Mutations in a minibinder against a Methylocystis blue copper protein

The target was a blue (type 1) copper domain-containing protein from Methylocystis.

Target sequence: MKSLLLSRRLSLTIGLAALAASPSALAEPAPTQINIEHYAFGPPELTVKAGEKVSFVNNDQIPHSVVVQAPNGETFRSKEQLDEGEAFNVVFSTAGEAAYFCDLHPGMRGKITVTK

Starting binder sequence: SLEEIVDLADDFLEFTGKKPENITKEDAKKFVEKAKDKYSAQFLFDLKYLVIKKGNAKRFFEHINKVKKKLQ

Here is the predicted structure of the unmutated complex.
Amino acid sequence: MKSLLLSRRLSLTIGLAALAASPSALAEPAPTQINIEHYAFGPPELTVKAGEKVSFVNNDQIPHSVVVQAPNGETFRSKEQLDEGEAFNVVFSTAGEAAYFCDLHPGMRGKITVTK
Amino acid sequence: SLEEIVDLADDFLEFTGKKPENITKEDAKKFVEKAKDKYSAQFLFDLKYLVIKKGNAKRFFEHINKVKKKLQ
């Protein structure tokens, strides 16, 4: 019995398979969120692209507000009292720096850098 | 400062001499009148919101306990 099978079967199944993007990788991105909690904005500094939505969410038990000074000179204002669980959404059209603060608690502030 | 709202809450509790569940809107109204020159309007507003407007002194002190933990 002579086994002459040079079995050089390179089972090089180089993983060609895993390049299909999962549907979750193509899903719409989660909105960029700024959390209002413990008398602070988190993160206090954020970078977004023009056209991206930023969502301020109040997770404190007391009301807060959001006043945004956009790069183009516009001011965006939430309602005067965002209650617990409420959100305020902003979309920036112009690249630059936006400053924001709570006018109920003036020491609460943050910054958004808007890129093209 | 956040130390200020904690001090305000401790003074309020002492002023009433009551457990939080027994504190009334009237207790808070009296305290605010006596304390208006001692504490910032922003933190007195937060007390008035939870204790007077919402009628929930227990929730005000729960809020303060979260602030205390953040400061630790």
């Amino acid at each position: 019995m002579k086994s002459l099978l040079l079995s050089r079967r390179l089972s090089l199944t180089i993983g060609l398979a895993a390049l299909a993007a999962s549907p979750s990788a193509l899903a719409e991105p989660a909105p960029t969120q700024i959390n209002i909690e413990h008398y602070a904005f988190g993160p206090p500094e954020l970078t977004v692209k023009a056209g991206e939505k930023v969502s301020f969410v109040n997770n404190d038990q007391i009301p807060h507000s959001v006043v945004v000074q956009a790069p183009n000179g516009e001011t965006f204002r939430s309602k005067e009292q965002l209650d617990e669980g409420e959100a305020f959404n902003v979309v920036f059209s112009t690249a630059g720096e936006a400053a924001y603060f709570c006018d109920l608690h003036p020491g609460m502030r943050g910054k958004i850098t808007v890129t093209k | 400062s956040l130390e200020e709202i904690v001090d305000l809450a401790d003074d309020f509790l002492e002023f009433t001499g009551k457990k939080p569940e027994n504190i009334t809107k009237e207790d808070a109204k009296k305290f605010v009148e006596k304390a208006k020159d001692k504490y910032s309007a922003q933190f007195l507003f937060d007390l008035k919101y939870l204790v007077i407007k919402k009628g929930n002194a227990k929730r005000f002190f729960e809020h303060i306990n979260k602030v205390k933990k953040k400061l630790q």

Every structure and binding outcome below came from a computed prediction, not a measurement.

Step 1. The binder with glutamate in place of Phe43, on helix 3, was expected to bind far less avidly than the starting design, which remained the baseline. Phenylalanine had rested against target Tyr39, whereas glutamate only grazed target Pro106. A charged group was probably a poor substitute for aromatic packing.

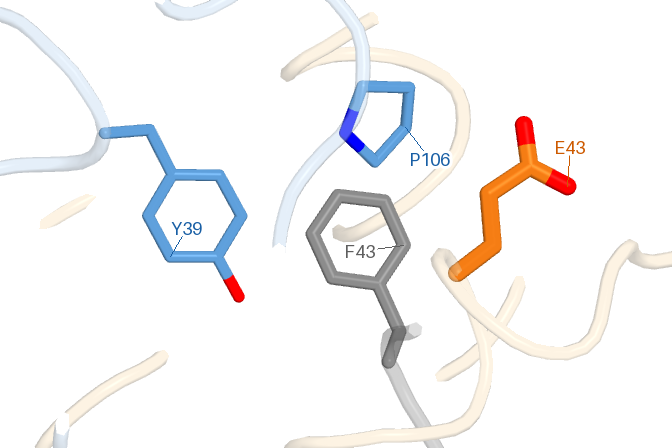
Glutamate (orange) in place of binder Phe43 (gray), with target Tyr39 and Pro106 in blue. Here and below, any dashes link polar atoms that lie close in one sampled model; the description keeps to bonds found in a majority of the models.

Step 2. In the model, lysine in place of Arg59, on helix 4, appeared to improve binding, and it entered the baseline. Lysine kept the salt bridge to target Glu84 and the packing against target Gln61. Arginine's hydrogen bond to Gln61 disappeared, but binder His63 gained a backbone hydrogen bond to that residue, which may have compensated.

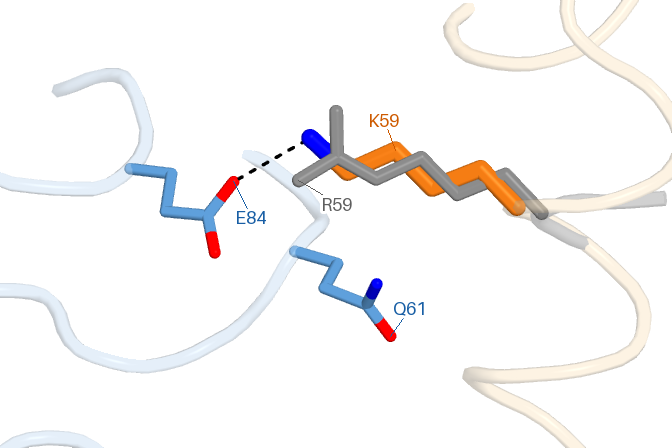
Lysine in place of binder Arg59, with target Gln61 and Glu84.

Step 3. The variant with tryptophan in place of Leu2, valine in place of Gln42 and histidine in place of Leu50 was predicted to bind far less tightly and was dropped. The original residues had touched target Tyr39, His105 and Ile62, respectively. No reliable pose emerged, and this step could not separate the mutations' effects.

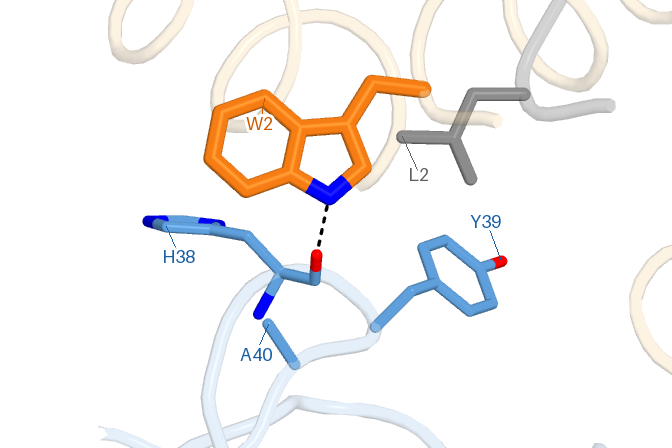
Tryptophan in place of binder Leu2, with target His38, Tyr39 and Ala40.

Step 4. With phenylalanine in place of His63, on helix 4, the binder was expected to bind about as avidly as the baseline, which stood. The new ring lay against target Tyr39, Asp60 and Ile62, but the hydrogen bonds to target Tyr39 and Gln61 were gone. Nonpolar packing may have offset their loss.

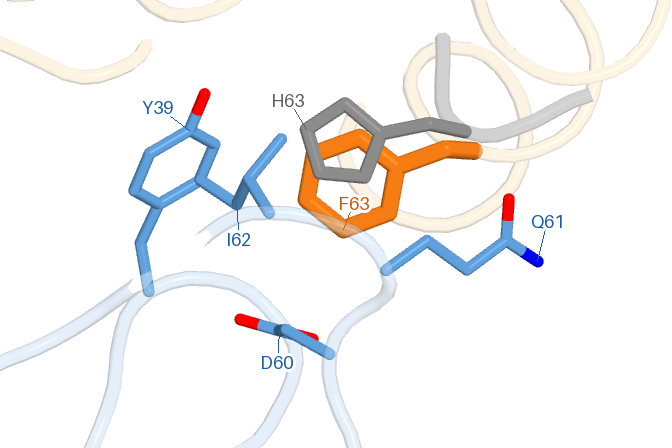
Phenylalanine in place of binder His63, with target Tyr39, Asp60, Gln61 and Ile62.

Step 5. As modelled, tryptophan in place of Leu2 and glutamine in place of Asp46 left the binder far worse at binding, and neither was kept. Asp46, on helix 3, had hydrogen-bonded to target Tyr39 and His105. The variant could not be placed with confidence; disrupting those bonds or crowding Tyr39 with tryptophan might explain it.

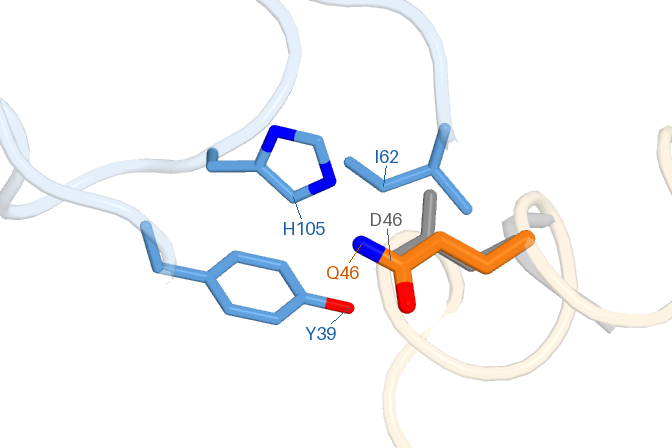
Glutamine in place of binder Asp46, laid onto the earlier pose, with target Tyr39, Ile62 and His105.

Step 6. The variant with asparagine in place of Lys30, lysine in place of Gln42 and tyrosine in place of Phe45 was predicted to bind far less tightly and was discarded. Lys30 had made no lasting contact, while Gln42 had met target His105 and Phe45 target Pro63. Without a dependable pose, the cause stayed unclear.

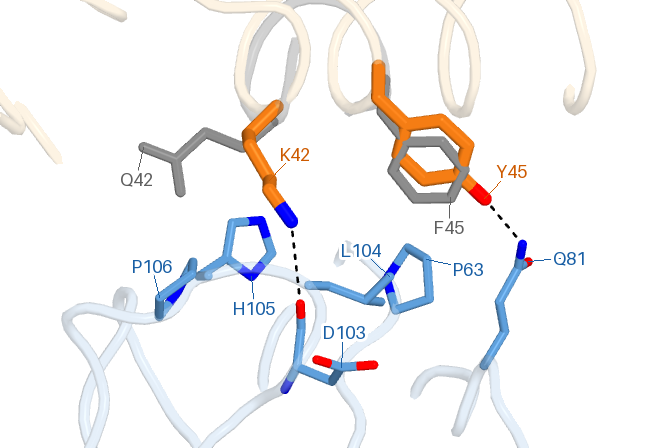
Lysine and tyrosine in place of binder Gln42 and Phe45, with target residues including Pro63, Gln81 and His105.

Step 7. The binder with leucine in place of Lys34, tyrosine in place of Phe45 and phenylalanine in place of His63 was expected to bind more avidly and became the baseline. Tyr45, on helix 3, exchanged contact with target Pro63 for packing against target Leu104 and a hydrogen bond to target Gln81. Phe63 covered target Tyr39, Asp60, Gln61 and Ile62, while Leu34, on helix 2, made no stable contact. Phe63 alone had been neutral, so the gain presumably involved at least one other mutation.

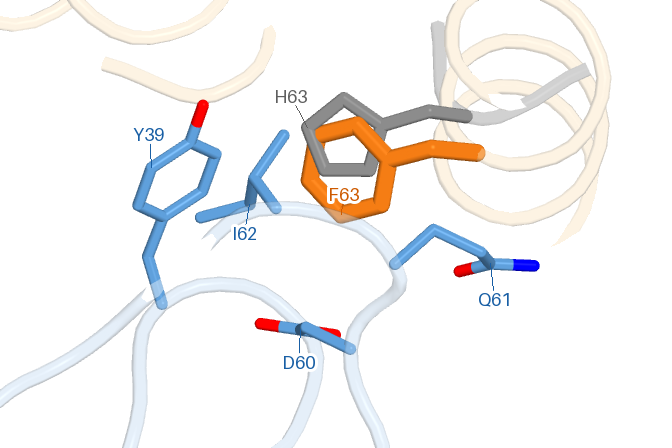
Phenylalanine in place of binder His63, beside target Tyr39, Asp60, Gln61 and Ile62.

Step 8. In the model, threonine in place of Ile5 and isoleucine in place of Gln42 made binding far worse, and both were dropped. Ile5, on helix 1, had leaned on target Tyr39, and Gln42 on target His105 and Pro106. No trustworthy pose remained, perhaps because threonine offered less nonpolar surface or branched isoleucine fitted poorly.

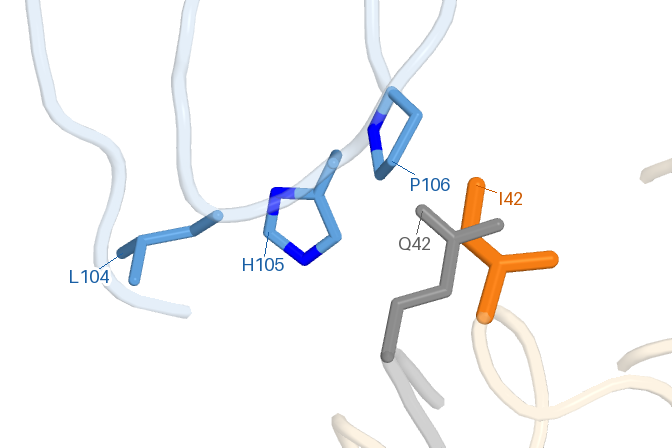
Isoleucine in place of binder Gln42, with target Leu104, His105 and Pro106.

Step 9. The variant with histidine in place of Tyr49 and asparagine in place of Phe63 was predicted to bind far less tightly and was set aside. His49 hydrogen-bonded to the backbone of target Gln61, where tyrosine had reached target Asp83. Asn63 bonded to target His38 and Asp60 but lost much of the ring's packing. The binder moved and lost its salt bridge to target Glu84, and the new bonds apparently did not compensate.

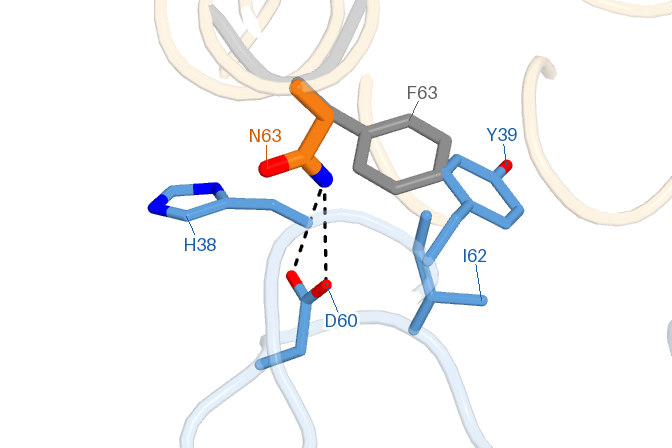
Asparagine in place of binder Phe63, with the old binder laid onto the new pose beside target His38, Tyr39, Asp60 and Ile62.

Step 10. With leucine in place of Asp46 and serine in place of Lys70, the binder was expected to bind far less avidly, so the baseline stood. Lys70 had touched target His38, and leucine could not reproduce aspartate's hydrogen bonds to target Tyr39 and His105. Either change may have mattered, but the pose was too uncertain to tell.

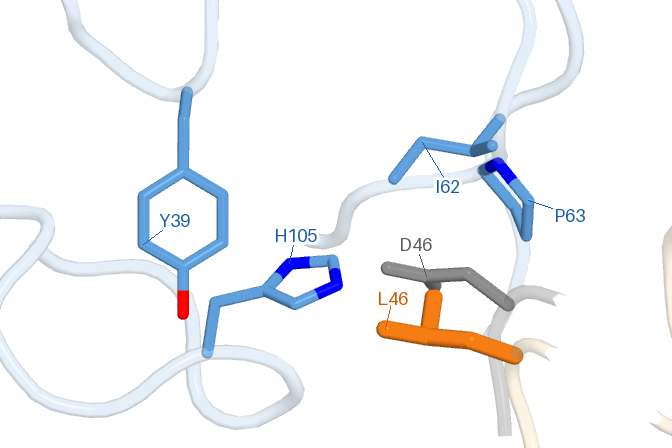
Leucine in place of binder Asp46, with target Tyr39, Ile62, Pro63 and His105.

Step 11. As modelled, histidine in place of Leu50, on helix 3, left the binder far worse at binding and was rejected. Leucine had packed against target Ile62, a nonpolar partner that probably suited a polar ring badly. No reliable pose was found, and this mutation alone could have accounted for step 3.

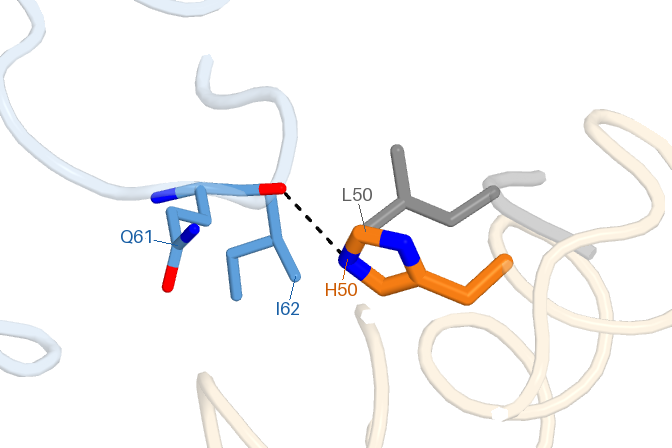
Histidine in place of binder Leu50, with target Gln61 and Ile62.

Step 12. The variant with lysine in place of Glu3, phenylalanine in place of Tyr45 and arginine in place of Lys70 was predicted to bind less tightly and was not kept. Phe45 returned to target Pro63, giving up target Leu104 and the hydrogen bond to target Gln81. Position 3 made no regular contact, and Arg70 still met target His38. The missing hydroxyl was one possible cause, but it was not isolated.

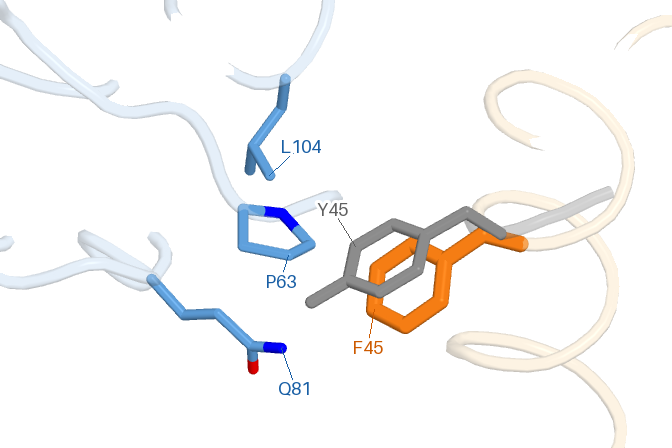
Phenylalanine in place of binder Tyr45, with target Pro63, Gln81 and Leu104.

Step 13. The binder with valine in place of Lys59 and serine in place of Phe63 was expected to bind far less avidly and was discarded. Valine lost the salt bridge to target Glu84. In an altered pose, serine hydrogen-bonded to target His38 and still touched target Tyr39, but left target Asp60, Gln61 and Ile62. Both side chains were probably too short to maintain the old contacts.

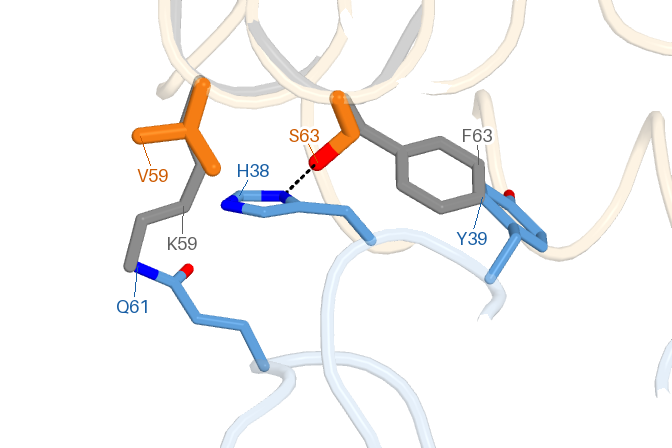
Valine and serine in place of binder Lys59 and Phe63, with the old binder laid onto the new pose beside target His38, Tyr39 and Gln61.

Step 14. In the model, glycine in place of Ala9 and asparagine in place of Tyr45 appeared to improve binding, and both joined the baseline. Neither new residue touched the target consistently, so tyrosine's contacts with target Gln81 and Leu104 seemed dispensable. Binder Lys66 gained a salt bridge to target Asp60, which may have helped, but contacts at the mutated positions did not explain the gain.

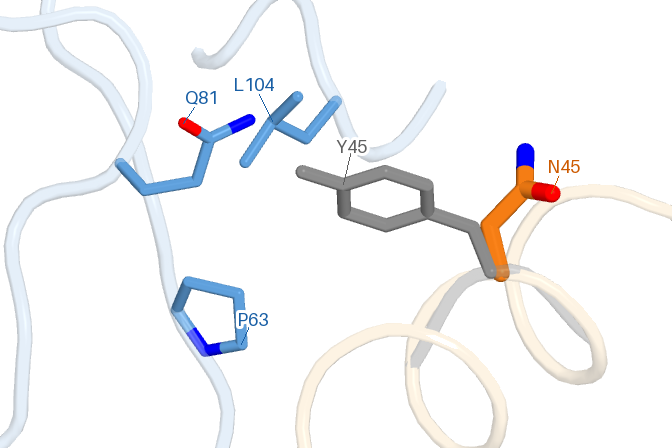
Asparagine in place of binder Tyr45, with target Pro63, Gln81 and Leu104.

Step 15. The variant with aspartate in place of Asn22, in a loop, and glutamate in place of Lys69, on helix 4, was predicted to bind about as tightly as the baseline, which stood. Neither position engaged the target steadily before or after, which probably explained the tolerance for changed charge.

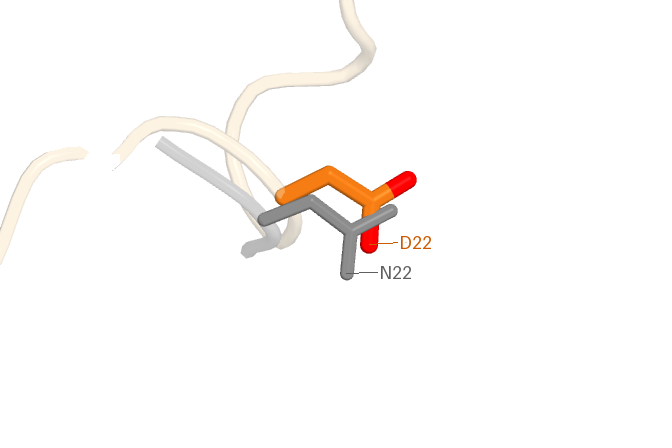
Aspartate in place of binder Asn22, with no target residue near enough to draw.

Step 16. With tyrosine in place of Gln42, methionine in place of Tyr49 and histidine in place of Lys59, the binder was expected to bind far less avidly and was dropped. Tyr42 preserved the packing against target His105 and Pro106. Met49 lost hold of target Pro63, Gln81 and Asp83, and His59 only brushed target Gln61 and Glu84, making these mutations the likelier causes.

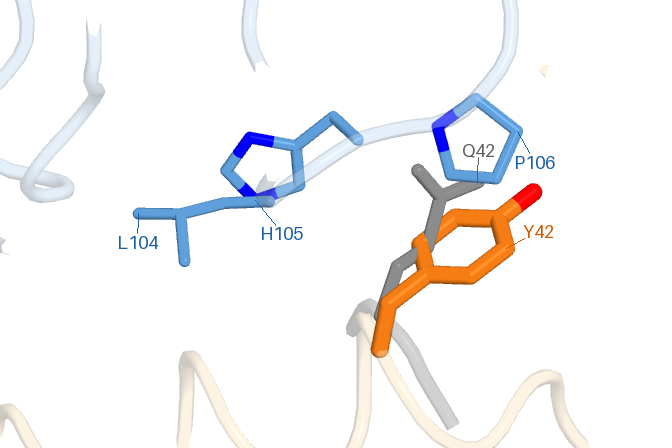
Tyrosine in place of binder Gln42, with target Leu104, His105 and Pro106.

Step 17. As modelled, glycine in place of Glu62, on helix 4, left binding about the same, and the baseline was retained. Both residues merely skimmed target Gln61, so the glutamate side chain probably contributed little.

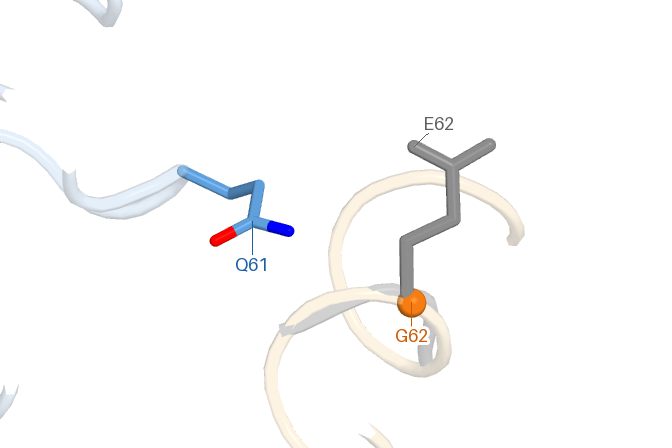
Glycine in place of binder Glu62, with target Gln61.

The best design came from step 14 and was predicted to bind far more tightly than the start, with a confidently modelled interface. Its mutations were Gly9, Leu34, Asn45, Lys59 and Phe63.

Final binder sequence: SLEEIVDLGDDFLEFTGKKPENITKEDAKKFVELAKDKYSAQFLNDLKYLVIKKGNAKKFFEFINKVKKKLQ

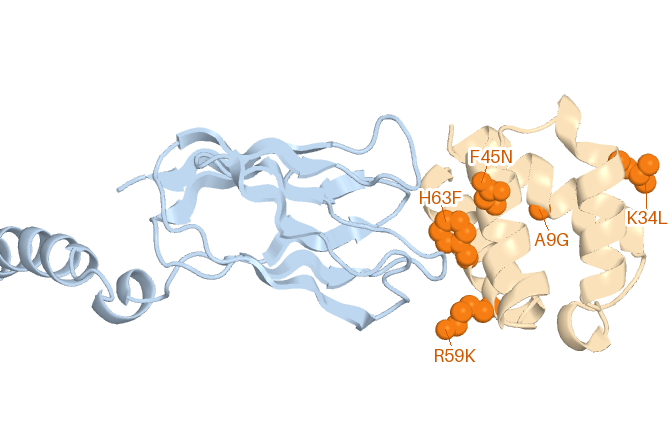
The final complex, with the target in pale blue, the binder in pale orange and the side chains that differ from the start as orange spheres.

Overall, the predictions favored nonpolar side chains around target Tyr39 and Ile62: binder Leu2, Ile5 and Phe43 on the former, Leu50 on the latter, and a ring at position 63 spanning both. Polar contacts completed the site. Binder Asp46 hydrogen-bonded to target Tyr39 and His105, and binder Tyr49 to target Asp83. Binder lysines paired with target acids, Lys54 with Asp83, Lys59 with Glu84, and Lys66 with Glu37 and Asp60. Binder position 45 did not need an aromatic ring.

The clearest things to avoid in the binder were glutamate at 43 and histidine at 50, each of which sharply weakened predicted binding alone. The predictions also favored keeping Leu2, Gln42, Asp46, Tyr49 and a long, positive side chain at 59, and avoiding small polar residues at 63, although that evidence came only from combined mutations.